# A minibinder at the surface of the copper chaperone PCu(A)C

The target was the copper chaperone PCu(A)C from Campylobacter, or possibly one domain of it.

Target sequence: MKKILSLCVLSSFILANEITINDPYVRQTPPNSKTTAFFMEIKNNSDKDVKLIKAQSSLSDTTEIHDHIMENGKKMMVQIPQITIKAHSSAILQPGGMHIMVLNLNQNITQDTKANLTLYFDDNSTIKLENINSKSIKK

Starting minibinder: MLIEGNFIVEAKDRRRLRRIVRRVVEEIARRNPGMRYRLSGVEYFEDSGLPGIFAVIVAPRDVLREVESELSKDPDFIVNPAFLA

All structures and changes in binding described here were computed, and none was measured.

## Around the target's Arg27 and Lys74

The first candidate carried F45N, and predicted binding fell steeply from that of the starting design, which served as the reference. Phe45, on the binder's third strand, had rested against the target's Arg27 and Ile137. With asparagine there, no reliable model of the complex emerged. An aromatic ring can cover both a branched hydrocarbon and the flat face of an arginine, a job for which a small polar amide was probably ill suited.

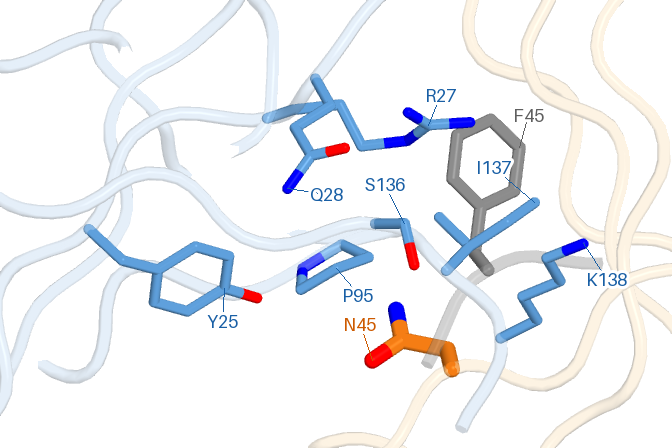
F45N beside the target's Arg27 and Ile137, with the old side chain in gray, the new one in orange and target residues in blue. Dashes in these pictures mark polar contacts in a single prediction; the text goes by what most predictions agree on, which may be fewer bonds.

S69D yielded a binder expected to grip the target about as firmly as the reference, and it was not kept. On the binder's second helix, Ser69 had hydrogen-bonded to the target's Lys74, whereas aspartate lay against that lysine and formed a salt bridge. Charge pairing may have added little because both groups must give up some water to meet.

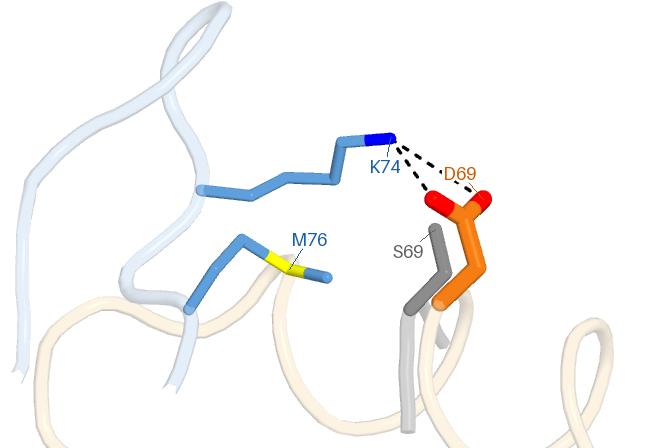
S69D with the target's Lys74 and Met76.

After E46D+V79I, the modelled interface was far less stable, and the complex could not be placed with confidence. In the reference, the binder's loop residue Glu46 had paired its backbone with the target's Ser136 and leaned on Lys138. Val79, on the fifth strand, had bonded through its backbone to the target's His68. Both mutations preserved chemical character while altering length, and neither could be blamed separately.

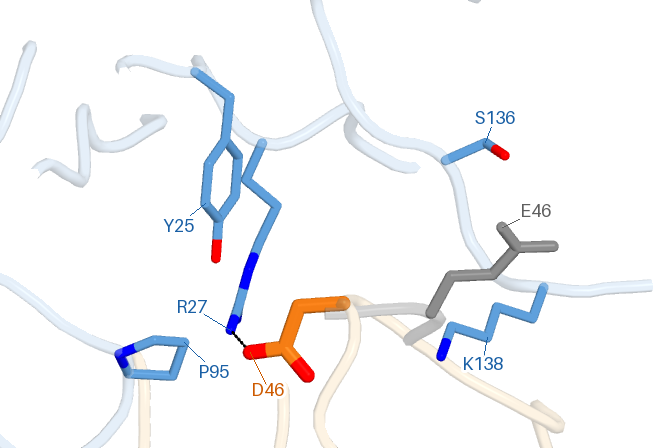
E46D with the target's Ser136 and Lys138.

For S72L, the prediction was a large drop in binding. Ser72, on the second helix, had hydrogen-bonded to the backbone of the target's Lys75. Leucine packed against the target's Lys74 and Met76 instead, while the binder's Lys73 and Glu68 lost their respective contacts with those same residues. The bulkier side chain may have wedged the helix away from its seat.

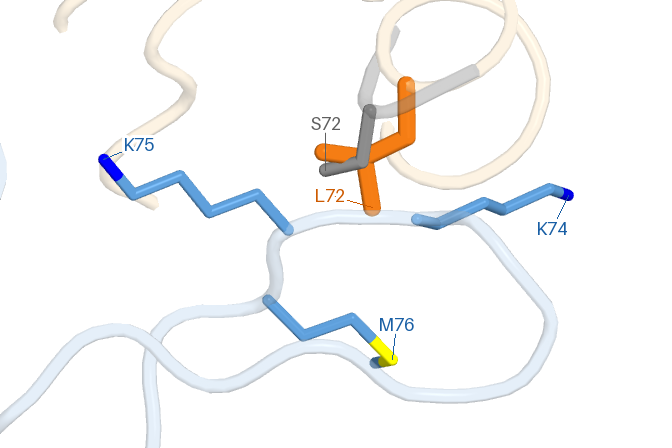
S72L among the target's Lys74, Lys75 and Met76.

E10R gave a binder predicted to hold the target much less firmly. Glu10, on the first strand, had formed a salt bridge with the target's Arg27, and its replacement left no dependable binding pose. Reversing the charge presumably turned an attraction into a repulsion.

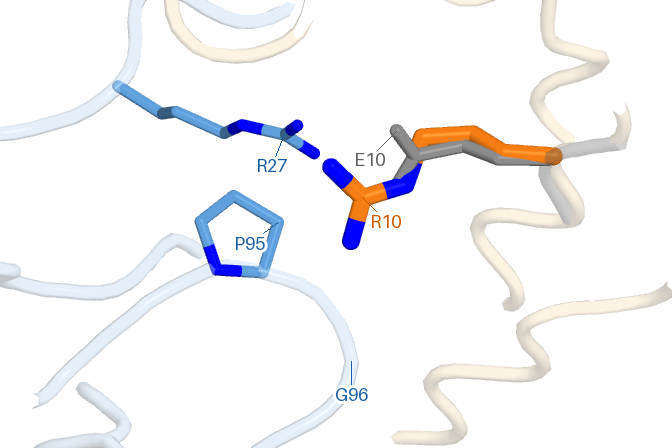
E10R, laid onto the reference pose, with the target's Arg27, Pro95 and Gly96.

## Side chains facing the target's Lys34, Gly96 and Arg27

The interface after E4D was computed to be less stable than the reference. Glu4, also on the first strand, had made a salt bridge with the target's Lys34, but aspartate held no lasting contact with the target. The charge was unchanged, so the shorter reach was a likely cause. New packing of the binder's Ser72 on the target's Lys74, and of Ile78 on His68, did not compensate.

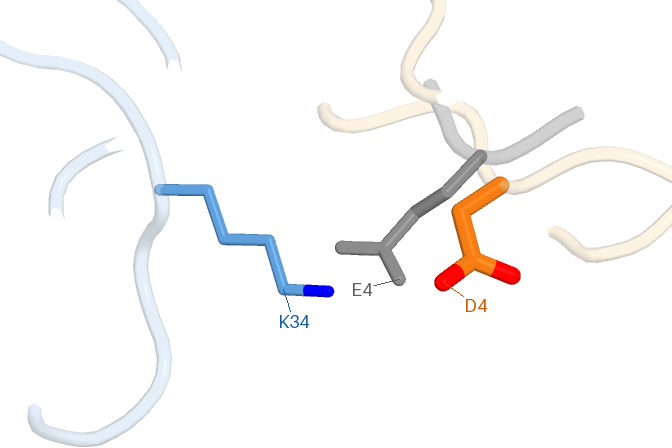
E4D with the target's Lys34.

With I78Q, predicted binding was sharply down. Ile78, on the fifth strand, had lain against the target's Gly96. Glutamine kept that contact and added a hydrogen bond to the glycine's backbone, while the binder's Ser48, Phe54 and Leu84 lost contacts with the target's Arg27, Thr29 and Lys34, respectively. The local contacts did not explain so large a loss, although a branched hydrophobic residue may have supported the strand better.

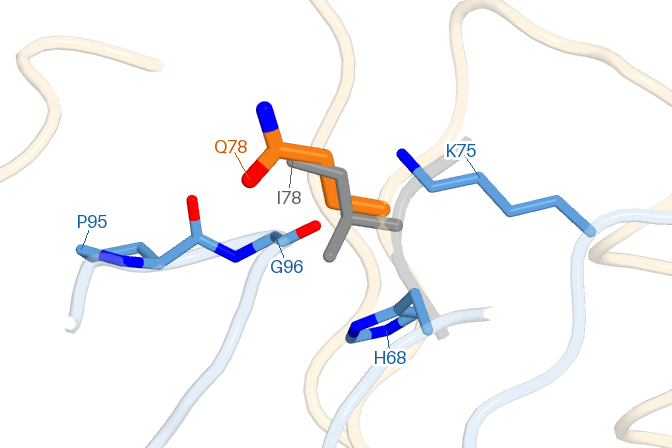
I78Q near the target's His68, Pro95 and Gly96.

E10Q produced a binder with a weaker predicted grip, though the penalty was smaller than for arginine. Glutamine retained a hydrogen bond to the target's Arg27 in place of the salt bridge, and the binder's Asp47 and Ser48 also lost some contact with that arginine. New contacts elsewhere did not make up the difference. The order of preference, negative over neutral over positive, suggested that charge itself mattered at position 10.

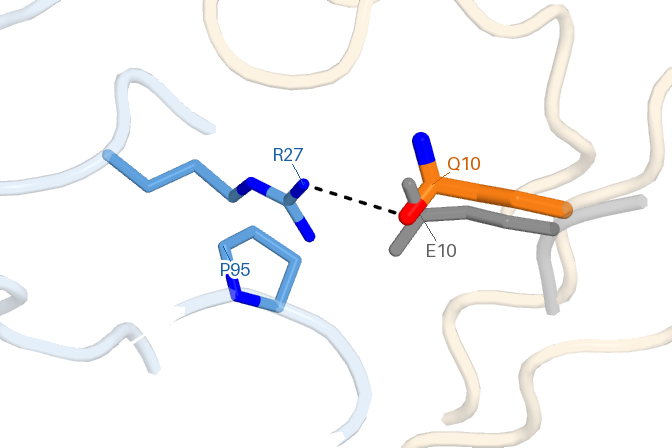
E10Q with the target's Arg27 and Pro95.

D47S+I78A left a far less stable interface in the prediction, with no trustworthy arrangement of the two proteins. The binder's loop residue Asp47 had hydrogen-bonded to the target's Tyr25, formed a salt bridge with Arg27 and packed against both. Serine removed that charge, while alanine trimmed the side chain that had met the target's Gly96. Either could have caused the loss, and the reference remained the starting design.

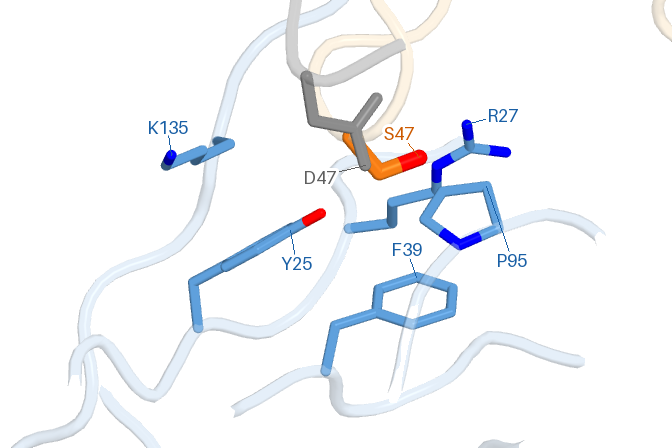
D47S, laid onto the reference pose, near the target's Tyr25, Arg27 and Lys135.

## The target's loop from Asn32 to Thr35

For N6E, computed binding went up, and this candidate became the reference. Asn6, on the first strand, had touched only the target's Lys34, packing on it and bonding to its backbone. Glutamate kept those interactions, packed against Ser33 as well, and made hydrogen bonds to Ser33 and Thr35, including the backbone of the latter. Its extra methylene apparently let it reach more of the loop. The gain came despite some losses elsewhere, including the contact between the binder's Ile78 and the target's Gly96.

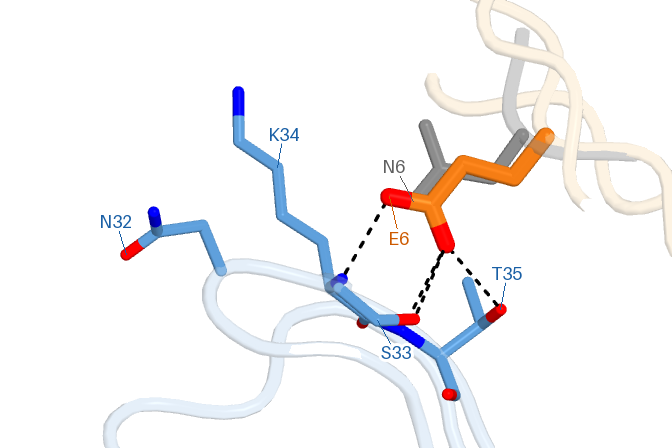
N6E with the target's Asn32, Ser33, Lys34 and Thr35.

E6Q yielded a binder expected to grip more firmly still, and it replaced the reference. Glutamine continued to pack on the target's Ser33 and Lys34, but its hydrogen bonds now went to the backbone of Asn32 and Lys34. An amide can donate as well as accept hydrogen bonds and is cheaper to strip of water than a carboxylate, which may have suited this exposed backbone. The binder's Ser48 regained its bond to the target's Arg27. The salt bridge from the binder's Glu4 to Lys34 disappeared, so it was evidently dispensable in this setting.

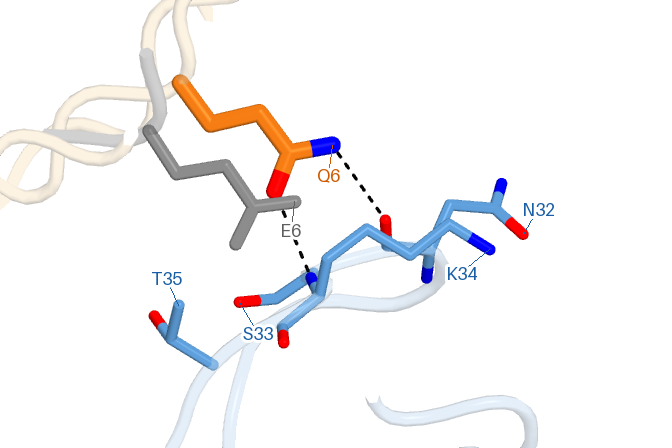
E6Q with the target's Asn32, Ser33, Lys34 and Thr35.

## The binder's third and fifth strands and their neighbors

After E43F+N80Y, the modelled interface was more stable, and both mutations passed into the new reference. On the third strand, Glu43 had lain against the target's Ile137 and Lys139, whereas phenylalanine covered Pro30 and Ile137. On the fifth strand, Asn80 had hydrogen-bonded to the target's His68 and touched Met77. Tyrosine packed against His68, Met77, His99 and Met101, and bonded to the backbone of Gly96. Both rings plausibly buried more nonpolar surface, but their separate contributions were unknown.

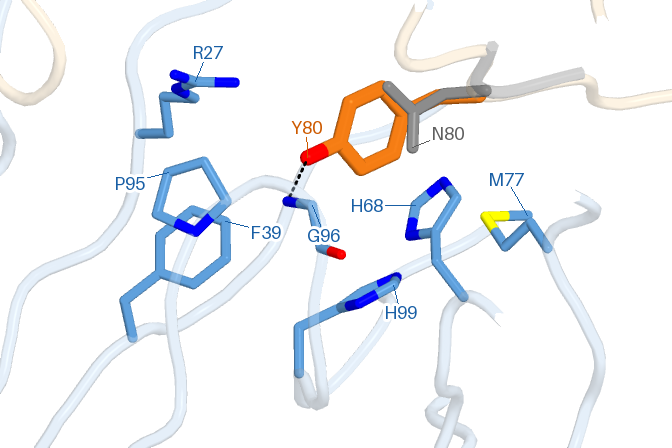
N80Y among the target's His68, Met77, Gly96 and His99.

For V79S, predicted binding was flat, and the reference stood. Serine made the same backbone hydrogen bond to the target's His68 as valine had. Because that bond came from the binder's main chain, it probably depended little on the side chain.

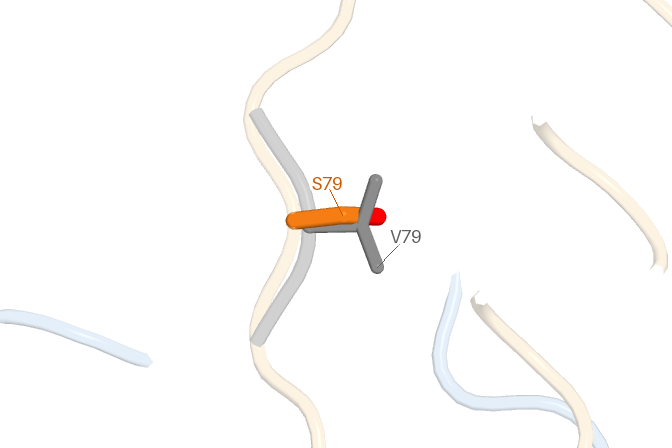
V79S, with no target residue near enough to be drawn.

L84M gave a binder computed to hold the target about as firmly as the reference, and it was not adopted. Near the binder's C terminus, both leucine and methionine rested on the target's Lys34. Either hydrophobic side chain seemed adequate against the lysine's hydrocarbon stem.

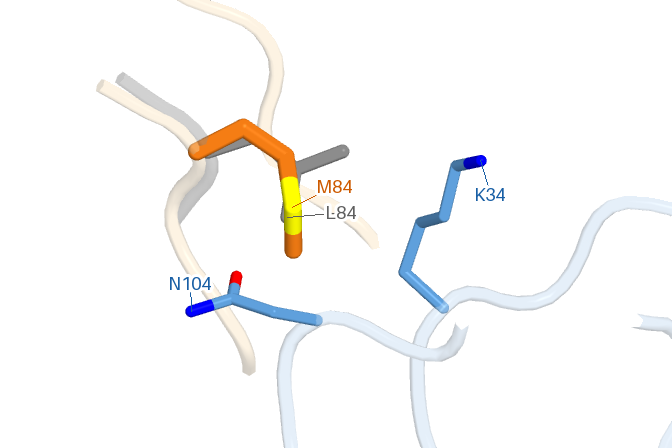
L84M with the target's Lys34 and Asn104.

The interface after V42D was predicted to be about as stable as before, so valine was retained. This binder loop position only grazed the target's Lys139 with either residue. The added negative charge formed no salt bridge, and mere proximity to a lysine brought no evident benefit.

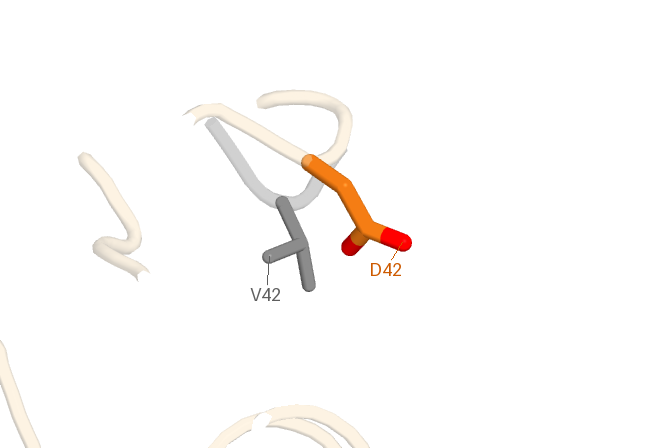
V42D, with no target residue within drawing range.

With F77I, expected binding was again level, leaving the reference unchanged. Phe77, in a binder loop, had only brushed the target's Lys75, and isoleucine made no persistent contact. The ring had apparently contributed little to the interface.

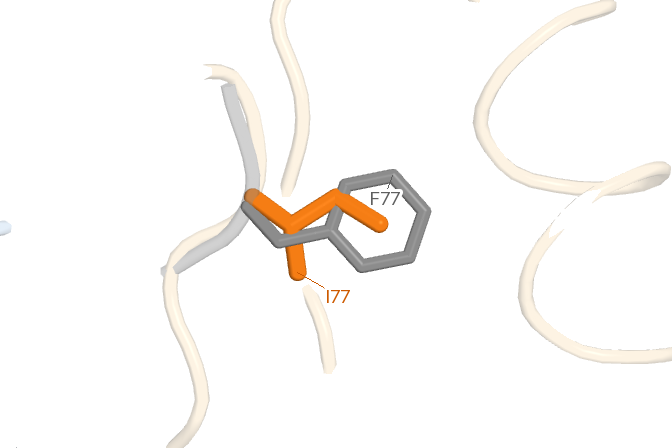
F77I, with no target residue close enough to appear.

Y44F+S72T yielded a binder with much the same predicted grip, and neither mutation was carried forward. On the third strand, phenylalanine preserved Tyr44's backbone pairing with the target's Lys138, an interaction that needed no hydroxyl. Threonine at position 72 gave up the backbone bond to the target's Lys75 and packed on Lys74 and Met76. Leucine had made the same exchange of partners, so its penalty more likely came from bulk than from the lost bond, although the surrounding sequence differed.

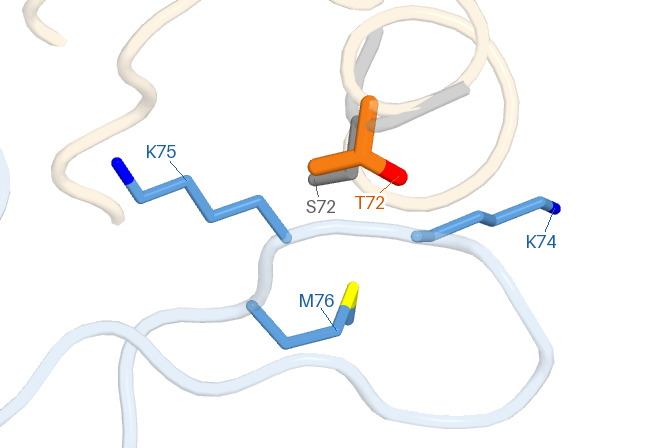
S72T among the target's Lys74, Lys75 and Met76.

F45D made the computed interface far less stable. The ring's packing on the target's Arg27 and Ile137 was gone, and no credible pose was found. Although aspartate could in principle pair with the arginine, it failed as asparagine had, suggesting that this position needed a broad nonpolar surface.

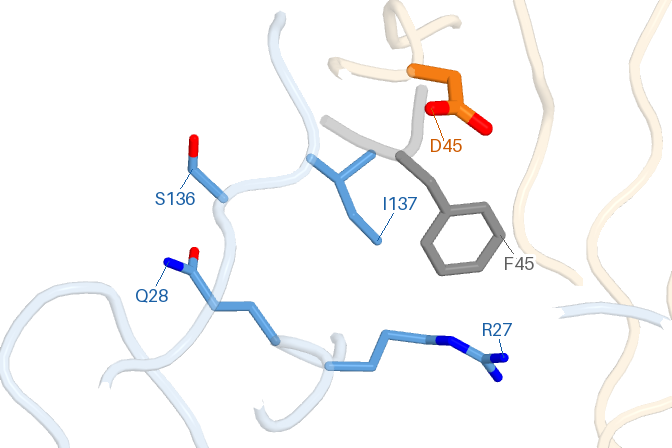
F45D with the target's Arg27, Ser136 and Ile137.

For F43Y, predicted binding was essentially unchanged, and phenylalanine stayed. Tyrosine kept the packing on the target's Pro30 and Ile137 and also reached Lys139. Nearby, the binder's Asp47 and Ser48 gained contact with the target's Pro95, while Ser48 lost its bond to Arg27. The added hydroxyl seemed to be tolerated without any net reward.

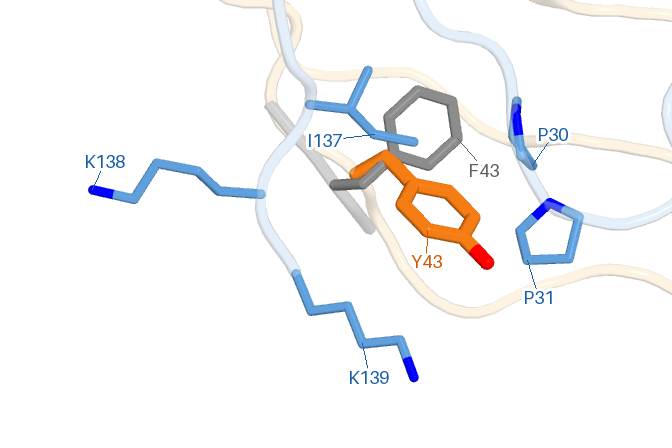
F43Y with the target's Pro30, Ile137 and Lys139.

## What the target asked of a binder

The best design carried N6Q+E43F+N80Y relative to the start. It was predicted to bind far better than the starting design, with a confidently modelled interface.

Final minibinder: MLIEGQFIVEAKDRRRLRRIVRRVVEEIARRNPGMRYRLSGVFYFEDSGLPGIFAVIVAPRDVLREVESELSKDPDFIVYPAFLA

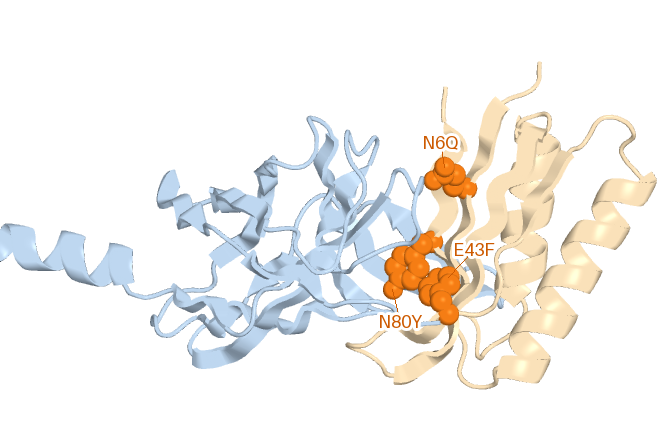
The final complex, with the target in pale blue, the binder in pale orange and the side chains that differed from the start as orange spheres.

The predictions favored both charge and cover around the target's Arg27: an acid at binder position 10 and a phenylalanine at 45 that also lay on Ile137. The binder's Asp47 supplied a further salt bridge, though it was never changed alone. Beside these, the backbone of binder residues 44 and 46 paired with the target's Lys138 and Ser136.

At the target's loop from Asn32 to Lys34, they favored glutamine at binder position 6, a long neutral side chain able to bond to backbone. Aromatic rings at 43, against the target's Pro30 and Ile137, and at 80, against its histidine and methionine patch, were favored as a pair. Isoleucine was preferred to glutamine at 78, and a small residue suited 72. Positions 42, 69, 77, 79 and 84 accepted the substitutions tried without predicted gain.

The changes to avoid were small polar residues at 45, loss or reversal of the charge at 10, leucine's bulk at 72 and, at least in the starting design, a shorter acid at 4. The combinations E46D+V79I and D47S+I78A were also strongly disfavored. A new hydrogen bond or salt bridge did not by itself ensure better predicted binding.